User: My target is a YCII-related domain-containing protein from Alphaproteobacteria: MFFLMENIHHPGKQDERDRLRPDHRDWVGSGGNGLCSVLIGSALWNDDGDAIGHWGVLEADTLADARTFAEGDPFYTQGVVADLKLTRLADGFQAQRISERMSPAIP

The starting design is a 76-residue minibinder: SLSKEEQKAAVEKVAELVRGRMKDGDRDPDALLEIGVRFVEKGGKYKKLPEEEVAELIEKVLERARKEIKEFFAKQ

Predicted starting complex, target first:
Amino acid sequence: MFFLMENIHHPGKQDERDRLRPDHRDWVGSGGNGLCSVLIGSALWNDDGDAIGHWGVLEADTLADARTFAEGDPFYTQGVVADLKLTRLADGFQAQRISERMSPAIP
Amino acid sequence: SLSKEEQKAAVEKVAELVRGRMKDGDRDPDALLEIGVRFVEKGGKYKKLPEEEVAELIEKVLERARKEIKEFFAKQ
């Protein structure tokens, strides 16, 4: 199954976000220690170029695995994330259009 | 086999996940315990371990999750 993950960050948490970013990248790069495969993602910016969130496309066996991945992210566990939304993508989603994933395929 | 440090890291991560879930208002004990089980089952680091070692790690994460659940409700 594939999911759209959307995170909105708390205003005023930029210093914490910057400090946590290496740990966040490690979590994403491992797919949450194998819970998911992260196909693609990015920071979300406002018009001034400030980071206000992050998003990604996930492959996971279950919604529960995708949710545990999103909630295990240091940005989430340490209070940078204000709102998390997971939405299942349609079965016609063309994952093959993404040639290089951000984390290994799930086993 | 898994080092002592790696076992502790897995247990601590599961504890963090369970605490966060309860803090977010999700307090179903069965769903909370499943977090640790899935974390170990999906963990790439644990794929090559003997089944007995995987089962032992699952018991450790379950024991820790039960402790976290008990302590959370004791503070309520």

Where does it sit?

Expert: All structures and binding outcomes here are computed, not measured. On the binder's first helix, Lys13 lies against target Trp27 and Gly72, Glu16 meets target Thr77 and Gln78, Leu17 rests on target Thr68, and Arg21 forms a salt bridge with target Glu71. On its second helix, Phe39 covers target Trp27 and Asn33, while Arg38 and Lys42 pair with target Asp65 and Asp61, respectively.

User: Would the binder substitutions Arg21→Ala and Ile35→Val change binding?

Expert: Yes, predicted binding is far weaker, with no reliable pose. Alanine cannot keep the salt bridge to target Glu71, a plausible cause since Ile35 only grazes target Thr68, though neither substitution is tested alone. The starting design stays.

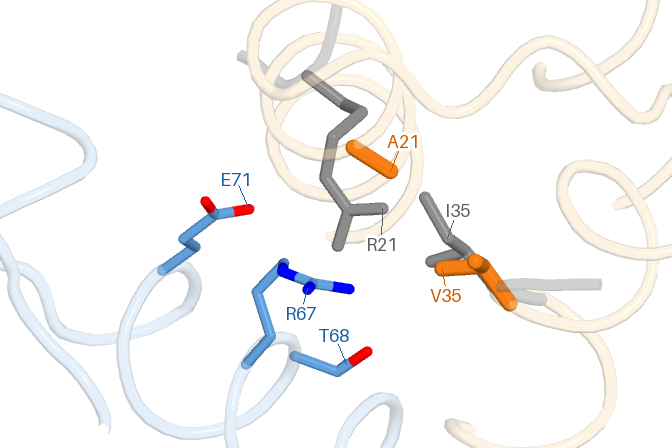
Arg21→Ala and Ile35→Val near target Arg67, Thr68 and Glu71, with old side chains gray, new ones orange and target residues blue. Only one of the repeated predictions is pictured each time, with dashes for its possible hydrogen bonds; some don't hold up in repeat predictions, and the text doesn't count them.

User: What verdict would you give Asp24→Gln with Asp26→Glu?

Expert: Favourable; predicted binding goes up. Asp24 hydrogen-bonds to target Tyr76 but sits near the negative target Glu71. Neutral glutamine only brushes Tyr76, so relief of repulsion may explain the gain. Binder loop position 26 loses a faint contact with target Arg67. Both substitutions carry forward.

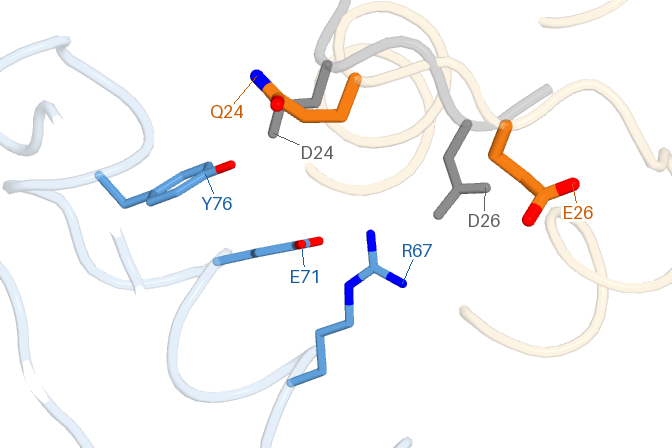
Asp24→Gln and Asp26→Glu near target Arg67, Glu71 and Tyr76.

User: Is binding lost with Glu16→Leu, Leu17→Phe and Phe39→Trp?

Expert: Yes, predicted binding declines sharply, and no convincing complex emerges. The original side chains rest on target Thr77, Thr68, Trp27 and Asn33. Larger rings may crowd that surface, or the lost glutamate may matter. The variant is dropped.

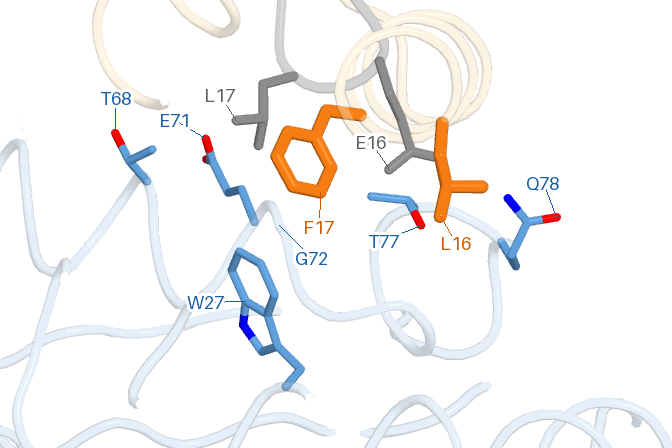
Leu17→Phe and Glu16→Leu near target Thr68, Gly72 and Thr77.

User: Any binding penalty from Glu16→Lys with Gly20→Asn?

Expert: Yes, a large predicted penalty, and the binder's placement becomes uncertain. Gly20 has no stable target contact, which makes the charge reversal beside target Thr77 the more obvious suspect. Neither substitution is kept.

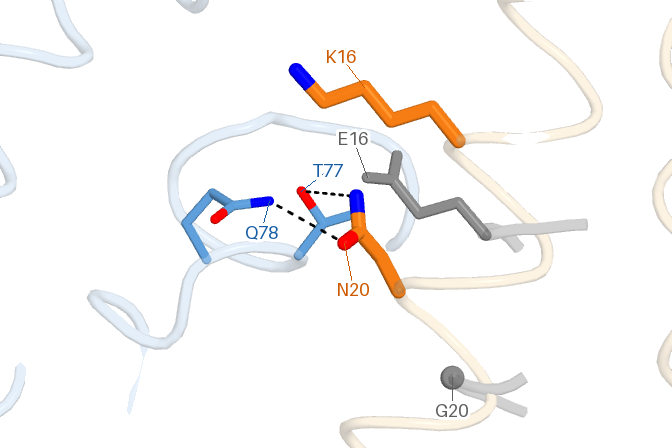
Glu16→Lys and Gly20→Asn near target Thr77 and Gln78.

User: Would Lys13→Leu with Glu16→Lys bind any differently from the best design so far?

Expert: Yes, far more weakly in the prediction, without a dependable pose. Lys13 lies against target Trp27 and hydrogen-bonds to the backbone of target Gly72. Leucine's side chain cannot donate that bond, which may compound the charge reversal at binder position 16. Both are discarded.

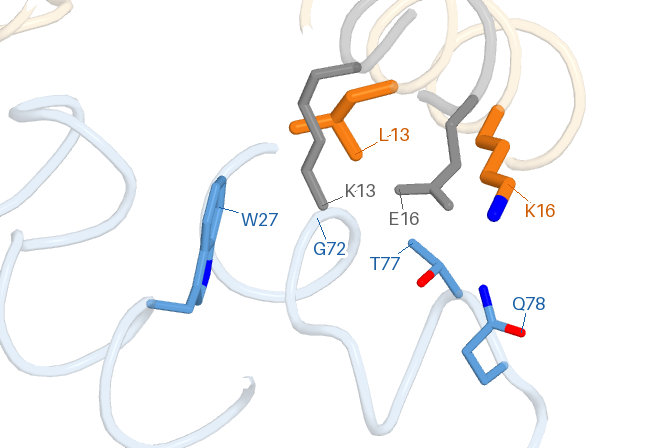
Lys13→Leu and Glu16→Lys near target Trp27, Gly72 and Thr77.

User: What is your verdict on Arg21→Glu, Gln24→Glu and Gly44→Asn?

Expert: Unfavourable; predicted binding falls steeply, leaving no trustworthy pose. Two acids now sit on the stretch facing target Glu71, probably turning attraction into repulsion. The backbone hydrogen bond from Gly44 to target Asn33 might also suffer. The best design so far stands.

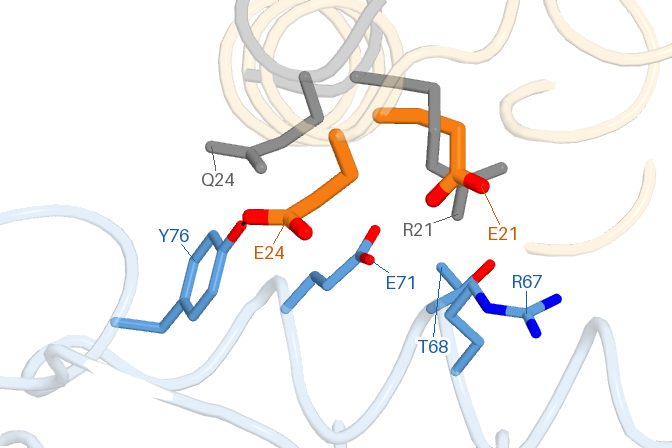
Arg21→Glu and Gln24→Glu near target Arg67, Glu71 and Tyr76.

User: Is binding lost with Glu16→Met and Gln24→Val?

Expert: Yes, modelled binding drops a long way, and the pose is unresolved. Polar side chains beside target Thr77 and Tyr76 both become hydrophobic, which may suit those hydroxyl-bearing neighbours poorly. The variant is set aside.

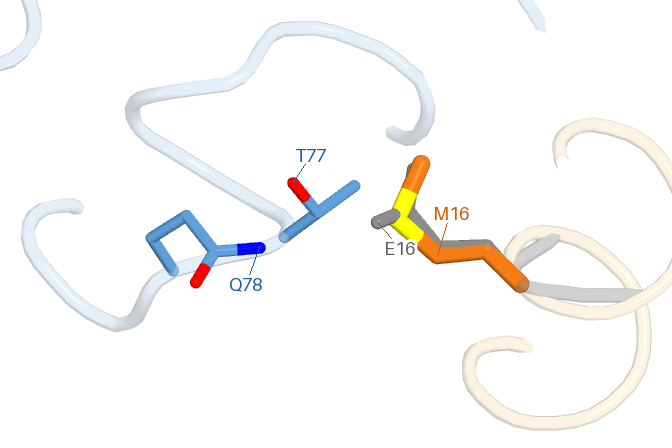
Glu16→Met, laid onto the earlier pose, near target Thr77 and Gln78.

User: Any penalty from Gln24→Val with Gly43→Thr?

Expert: Yes, a heavy predicted one, with no credible placement. The original residues only skim target Tyr76 and Asn33, so contacts explain little. Both replacements are beta-branched and could strain their helices. Neither carries forward.

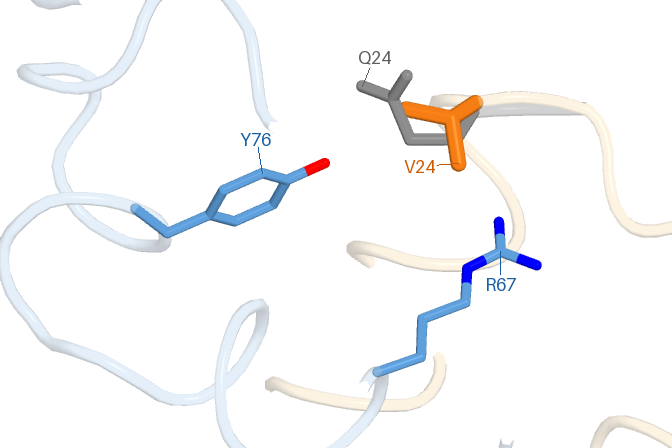
Gln24→Val, laid onto the earlier pose, near target Arg67 and Tyr76.

User: Would Gly44→Thr with Lys45→His bind any differently?

Expert: Yes, it is predicted to bind more strongly. Position 44 gives up its backbone hydrogen bond to target Asn33, while position 45 goes from grazing Asn33 to resting on target Pro107. Binder Arg38 also gains a salt bridge to target Asp61, though binder Lys47 leaves Pro107. Ring packing against proline and the extra charge pair may outweigh the losses. This becomes the best design so far.

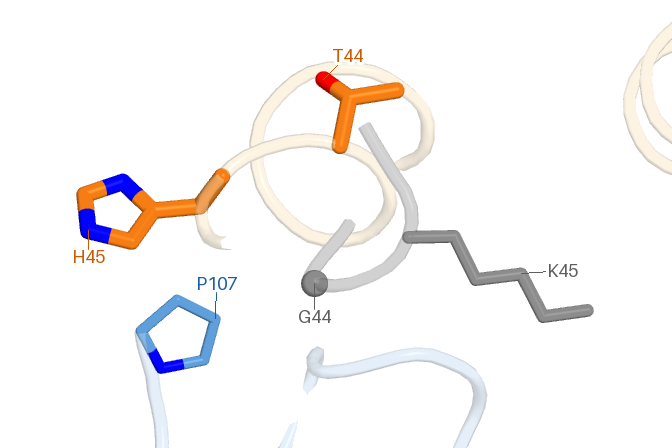
Lys45→His and Gly44→Thr near target Pro107, with the old binder laid onto the new pose.

User: How would you judge Glu16→His with Tyr46→Ile?

Expert: Unfavourable; computed binding is much lower, with no settled pose. Tyr46 lies against target Ile106 and Pro107 and hydrogen-bonds to the Ile106 backbone, while Glu16 now hydrogen-bonds to target Gln78. The variant may loosen both patches at once, and it is dropped.

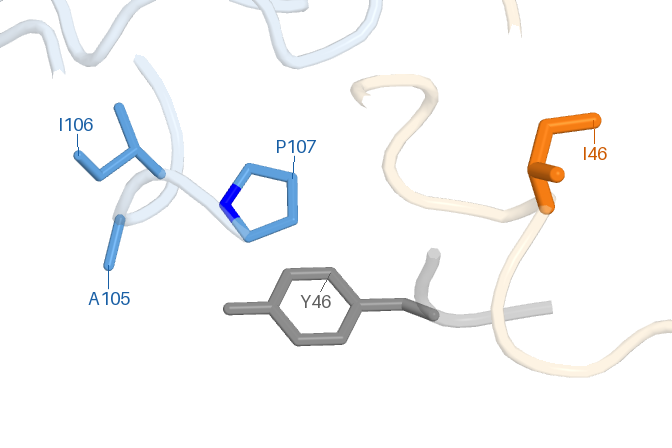
Tyr46→Ile, laid onto the earlier pose, near target Ala105, Ile106 and Pro107.

User: Is binding lost with Glu16→Lys, Gly20→Asn and Ala55→Glu?

Expert: Yes, predicted binding declines greatly, and no reliable complex appears. Neither Gly20 nor Ala55, on the third helix, holds a lasting target contact. That points tentatively to Glu16 and its target partners, Thr77 and Gln78. Nothing is kept.

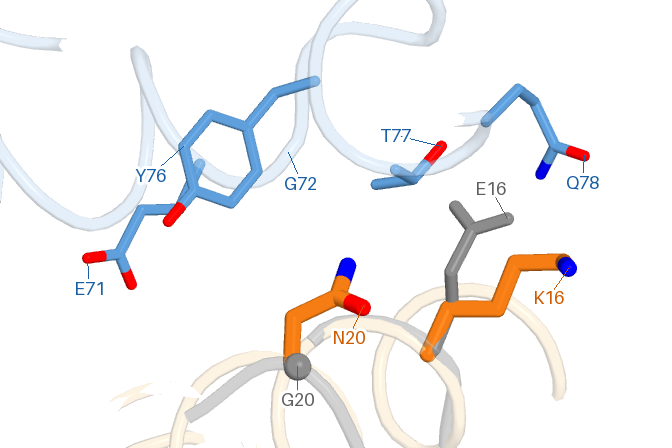
Glu16→Lys and Gly20→Asn, laid onto the earlier pose, near target Tyr76, Thr77 and Gln78.

User: Any binding penalty from Leu17→Tyr with Phe39→Leu?

Expert: Yes, a severe one is predicted, with the pose in doubt. Leu17 fits against target Thr68 and Gly72, where tyrosine may be too bulky. Leucine at binder position 39 also removes the aromatic ring beside target Trp27 and Asn33. Both are discarded.

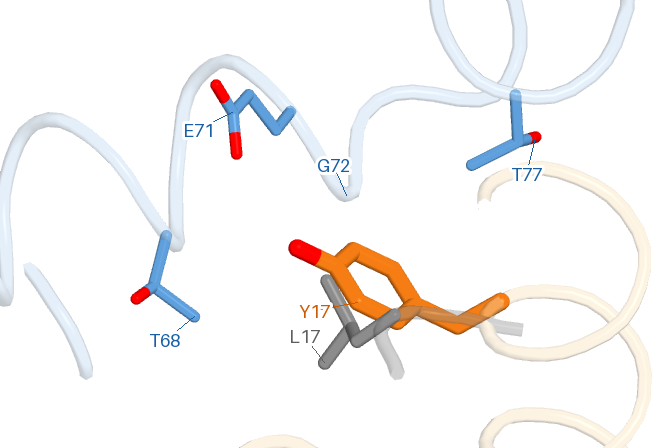
Leu17→Tyr near target Thr68, Glu71 and Gly72.

User: Would Glu16→Tyr with Arg21→Tyr make a difference?

Expert: Yes, expected binding is far weaker, with no clear placement. Arg21 hydrogen-bonds to target Thr68 and pairs with target Glu71, and tyrosine cannot replace its charge. Glu16's bond to target Gln78 may go too. The best design so far is unchanged.

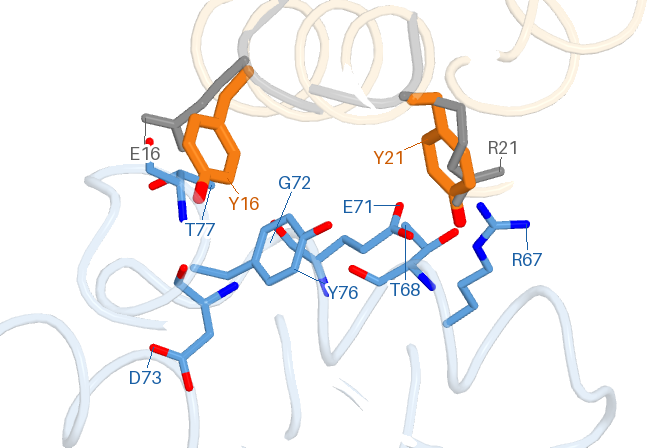
Arg21→Tyr and Glu16→Tyr, laid onto the earlier pose, near target Thr68, Glu71 and Thr77.

User: What verdict would you give Glu16→Met with His45→Lys?

Expert: Unfavourable; predicted binding goes down. Methionine only brushes target Thr77 and Gln78, losing the hydrogen bond, and position 45 moves from target Pro107 to target Asn33. Binder Thr44 gains a backbone bond to Asn33, but binder Phe39, Lys42 and Gly43 lose contacts. The cost may be spread across both helices, and the variant is dropped.

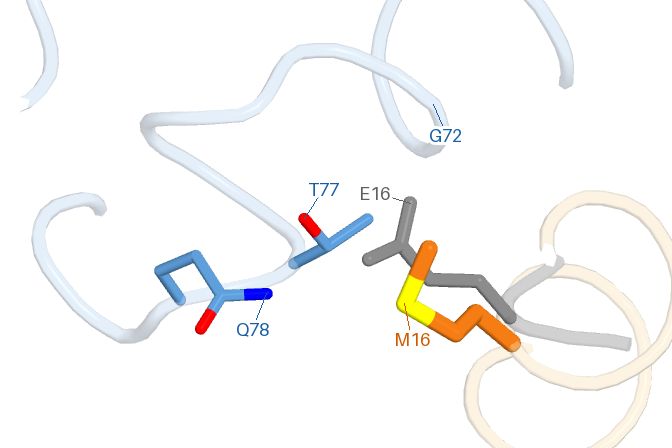
Glu16→Met near target Gly72, Thr77 and Gln78.

User: Is binding lost with Arg38→Lys and Phe39→Val?

Expert: Yes, computed binding plunges, leaving no dependable pose. Arg38 bridges target Asp61 and Asp65, which lysine's smaller charged group may not manage. Valine also offers target Trp27 much less surface than phenylalanine does. Neither is retained.

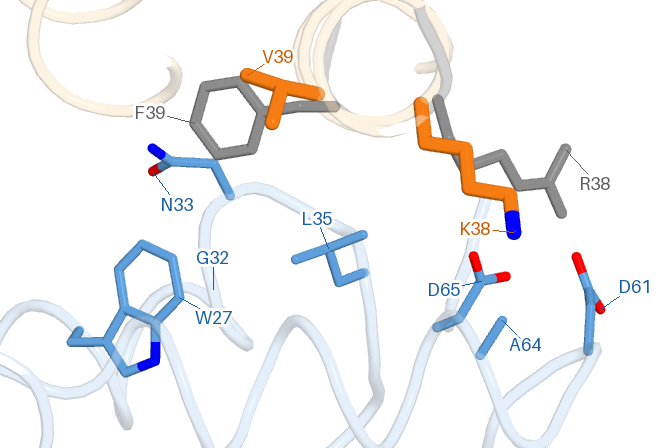
Phe39→Val and Arg38→Lys, laid onto the earlier pose, near target Trp27, Asn33, Asp61 and Asp65.

User: Any penalty from Lys13→Glu, Glu16→Lys and Arg21→Leu?

Expert: Yes, a large predicted penalty, without a convincing complex. The substitutions reverse the charges beside target Gly72 and Gln78 and remove the partner of target Glu71, probably undoing much of the first helix's polar attachment. The variant is set aside.

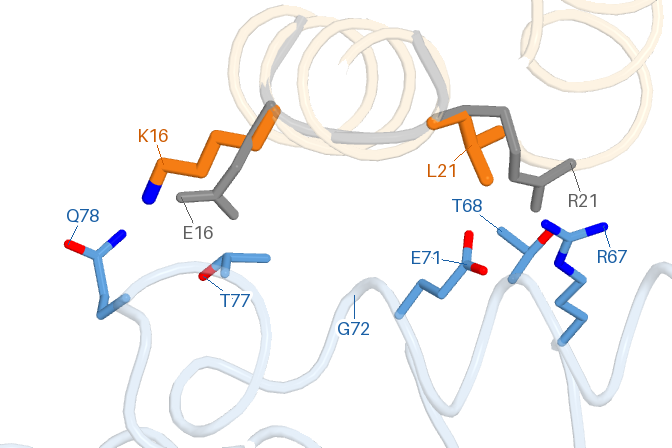
Arg21→Leu and Glu16→Lys, laid onto the earlier pose, near target Glu71, Thr77 and Gln78.

User: Would Phe39→Tyr, Gly43→Phe and His45→Lys change binding?

Expert: Yes, predicted binding is far stronger. Tyr39 keeps a ring on target Trp27, reaches target Leu35 and hydrogen-bonds to target Asn33. Phe43 lies against Asn33, where glycine made a backbone bond, and Lys45 keeps the contact with target Pro107. Binder Gln24 also gains a hydrogen bond to target Glu71, while binder Lys42 loses one to Pro107. Fuller coverage around Asn33 may explain the gain, but no substitution can be credited alone. All three carry forward.

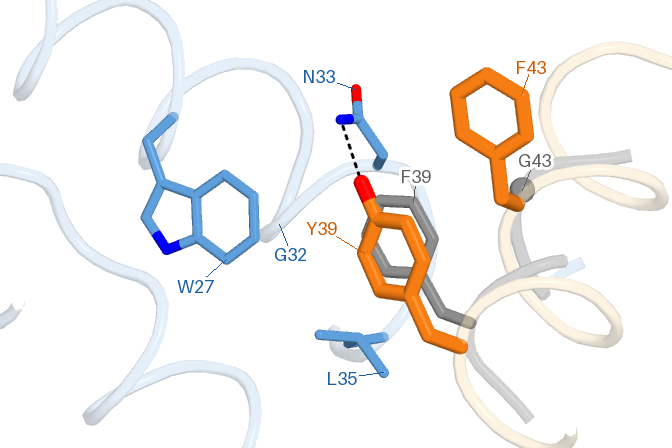
Phe39→Tyr and Gly43→Phe near target Trp27, Asn33 and Leu35.

User: What is your verdict on Ser1→Asn with Glu16→Met?

Expert: Unfavourable; predicted binding falls a long way. Binder position 1 has no stable target contact before or after, whereas position 16 loses its hold on target Thr77. Methionine is therefore the likelier cause. Neither substitution is kept.

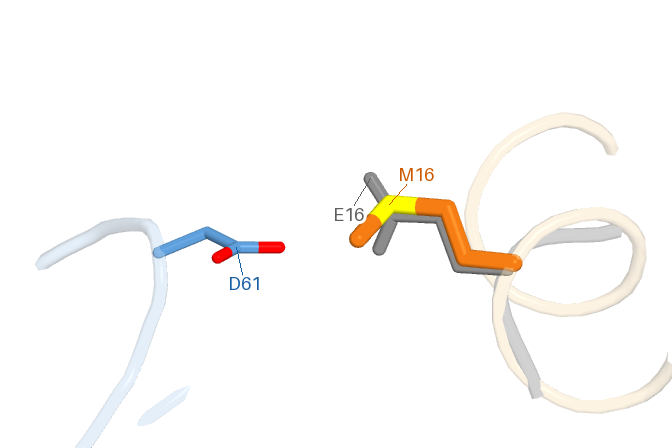
Glu16→Met, with target Asp61 drawn and the old binder laid onto the new pose.

User: Which design is best overall?

Expert: The one carrying Asp24→Gln, Asp26→Glu, Phe39→Tyr, Gly43→Phe and Gly44→Thr, with position 45 back to lysine. It is predicted to bind far better than the start, with a confidently modelled interface.

Its sequence is: SLSKEEQKAAVEKVAELVRGRMKQGERDPDALLEIGVRYVEKFTKYKKLPEEEVAELIEKVLERARKEIKEFFAKQ

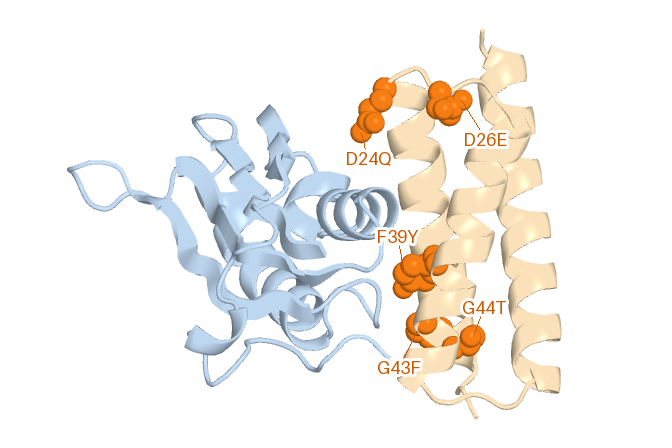
The final complex, with the target pale blue, the binder pale orange and side chains that differ from the start as orange spheres.

User: What does this target want from a binder?

Expert: On the binder's first helix, the predictions favour Lys13 against target Trp27 and Gly72, Glu16 beside target Thr77, and a moderately sized Leu17 over target Thr68 and Gly72. Target Glu71 is best met by binder residues that are positive, like Arg21, or neutral and polar, like Gln24.

On the second helix, they favour positive Arg38 and Lys42 facing target Asp65 and Asp61, aromatic Tyr39 and Phe43 around target Asn33, and Lys45 and Tyr46 against target Pro107.

They disfavour variants that replace binder Lys13, Glu16 or Arg21, put acids near target Glu71, enlarge binder Leu17, place valine at binder position 24, or remove the rings at binder positions 39 and 46. Because every variant combines substitutions, each single-position preference remains an inference.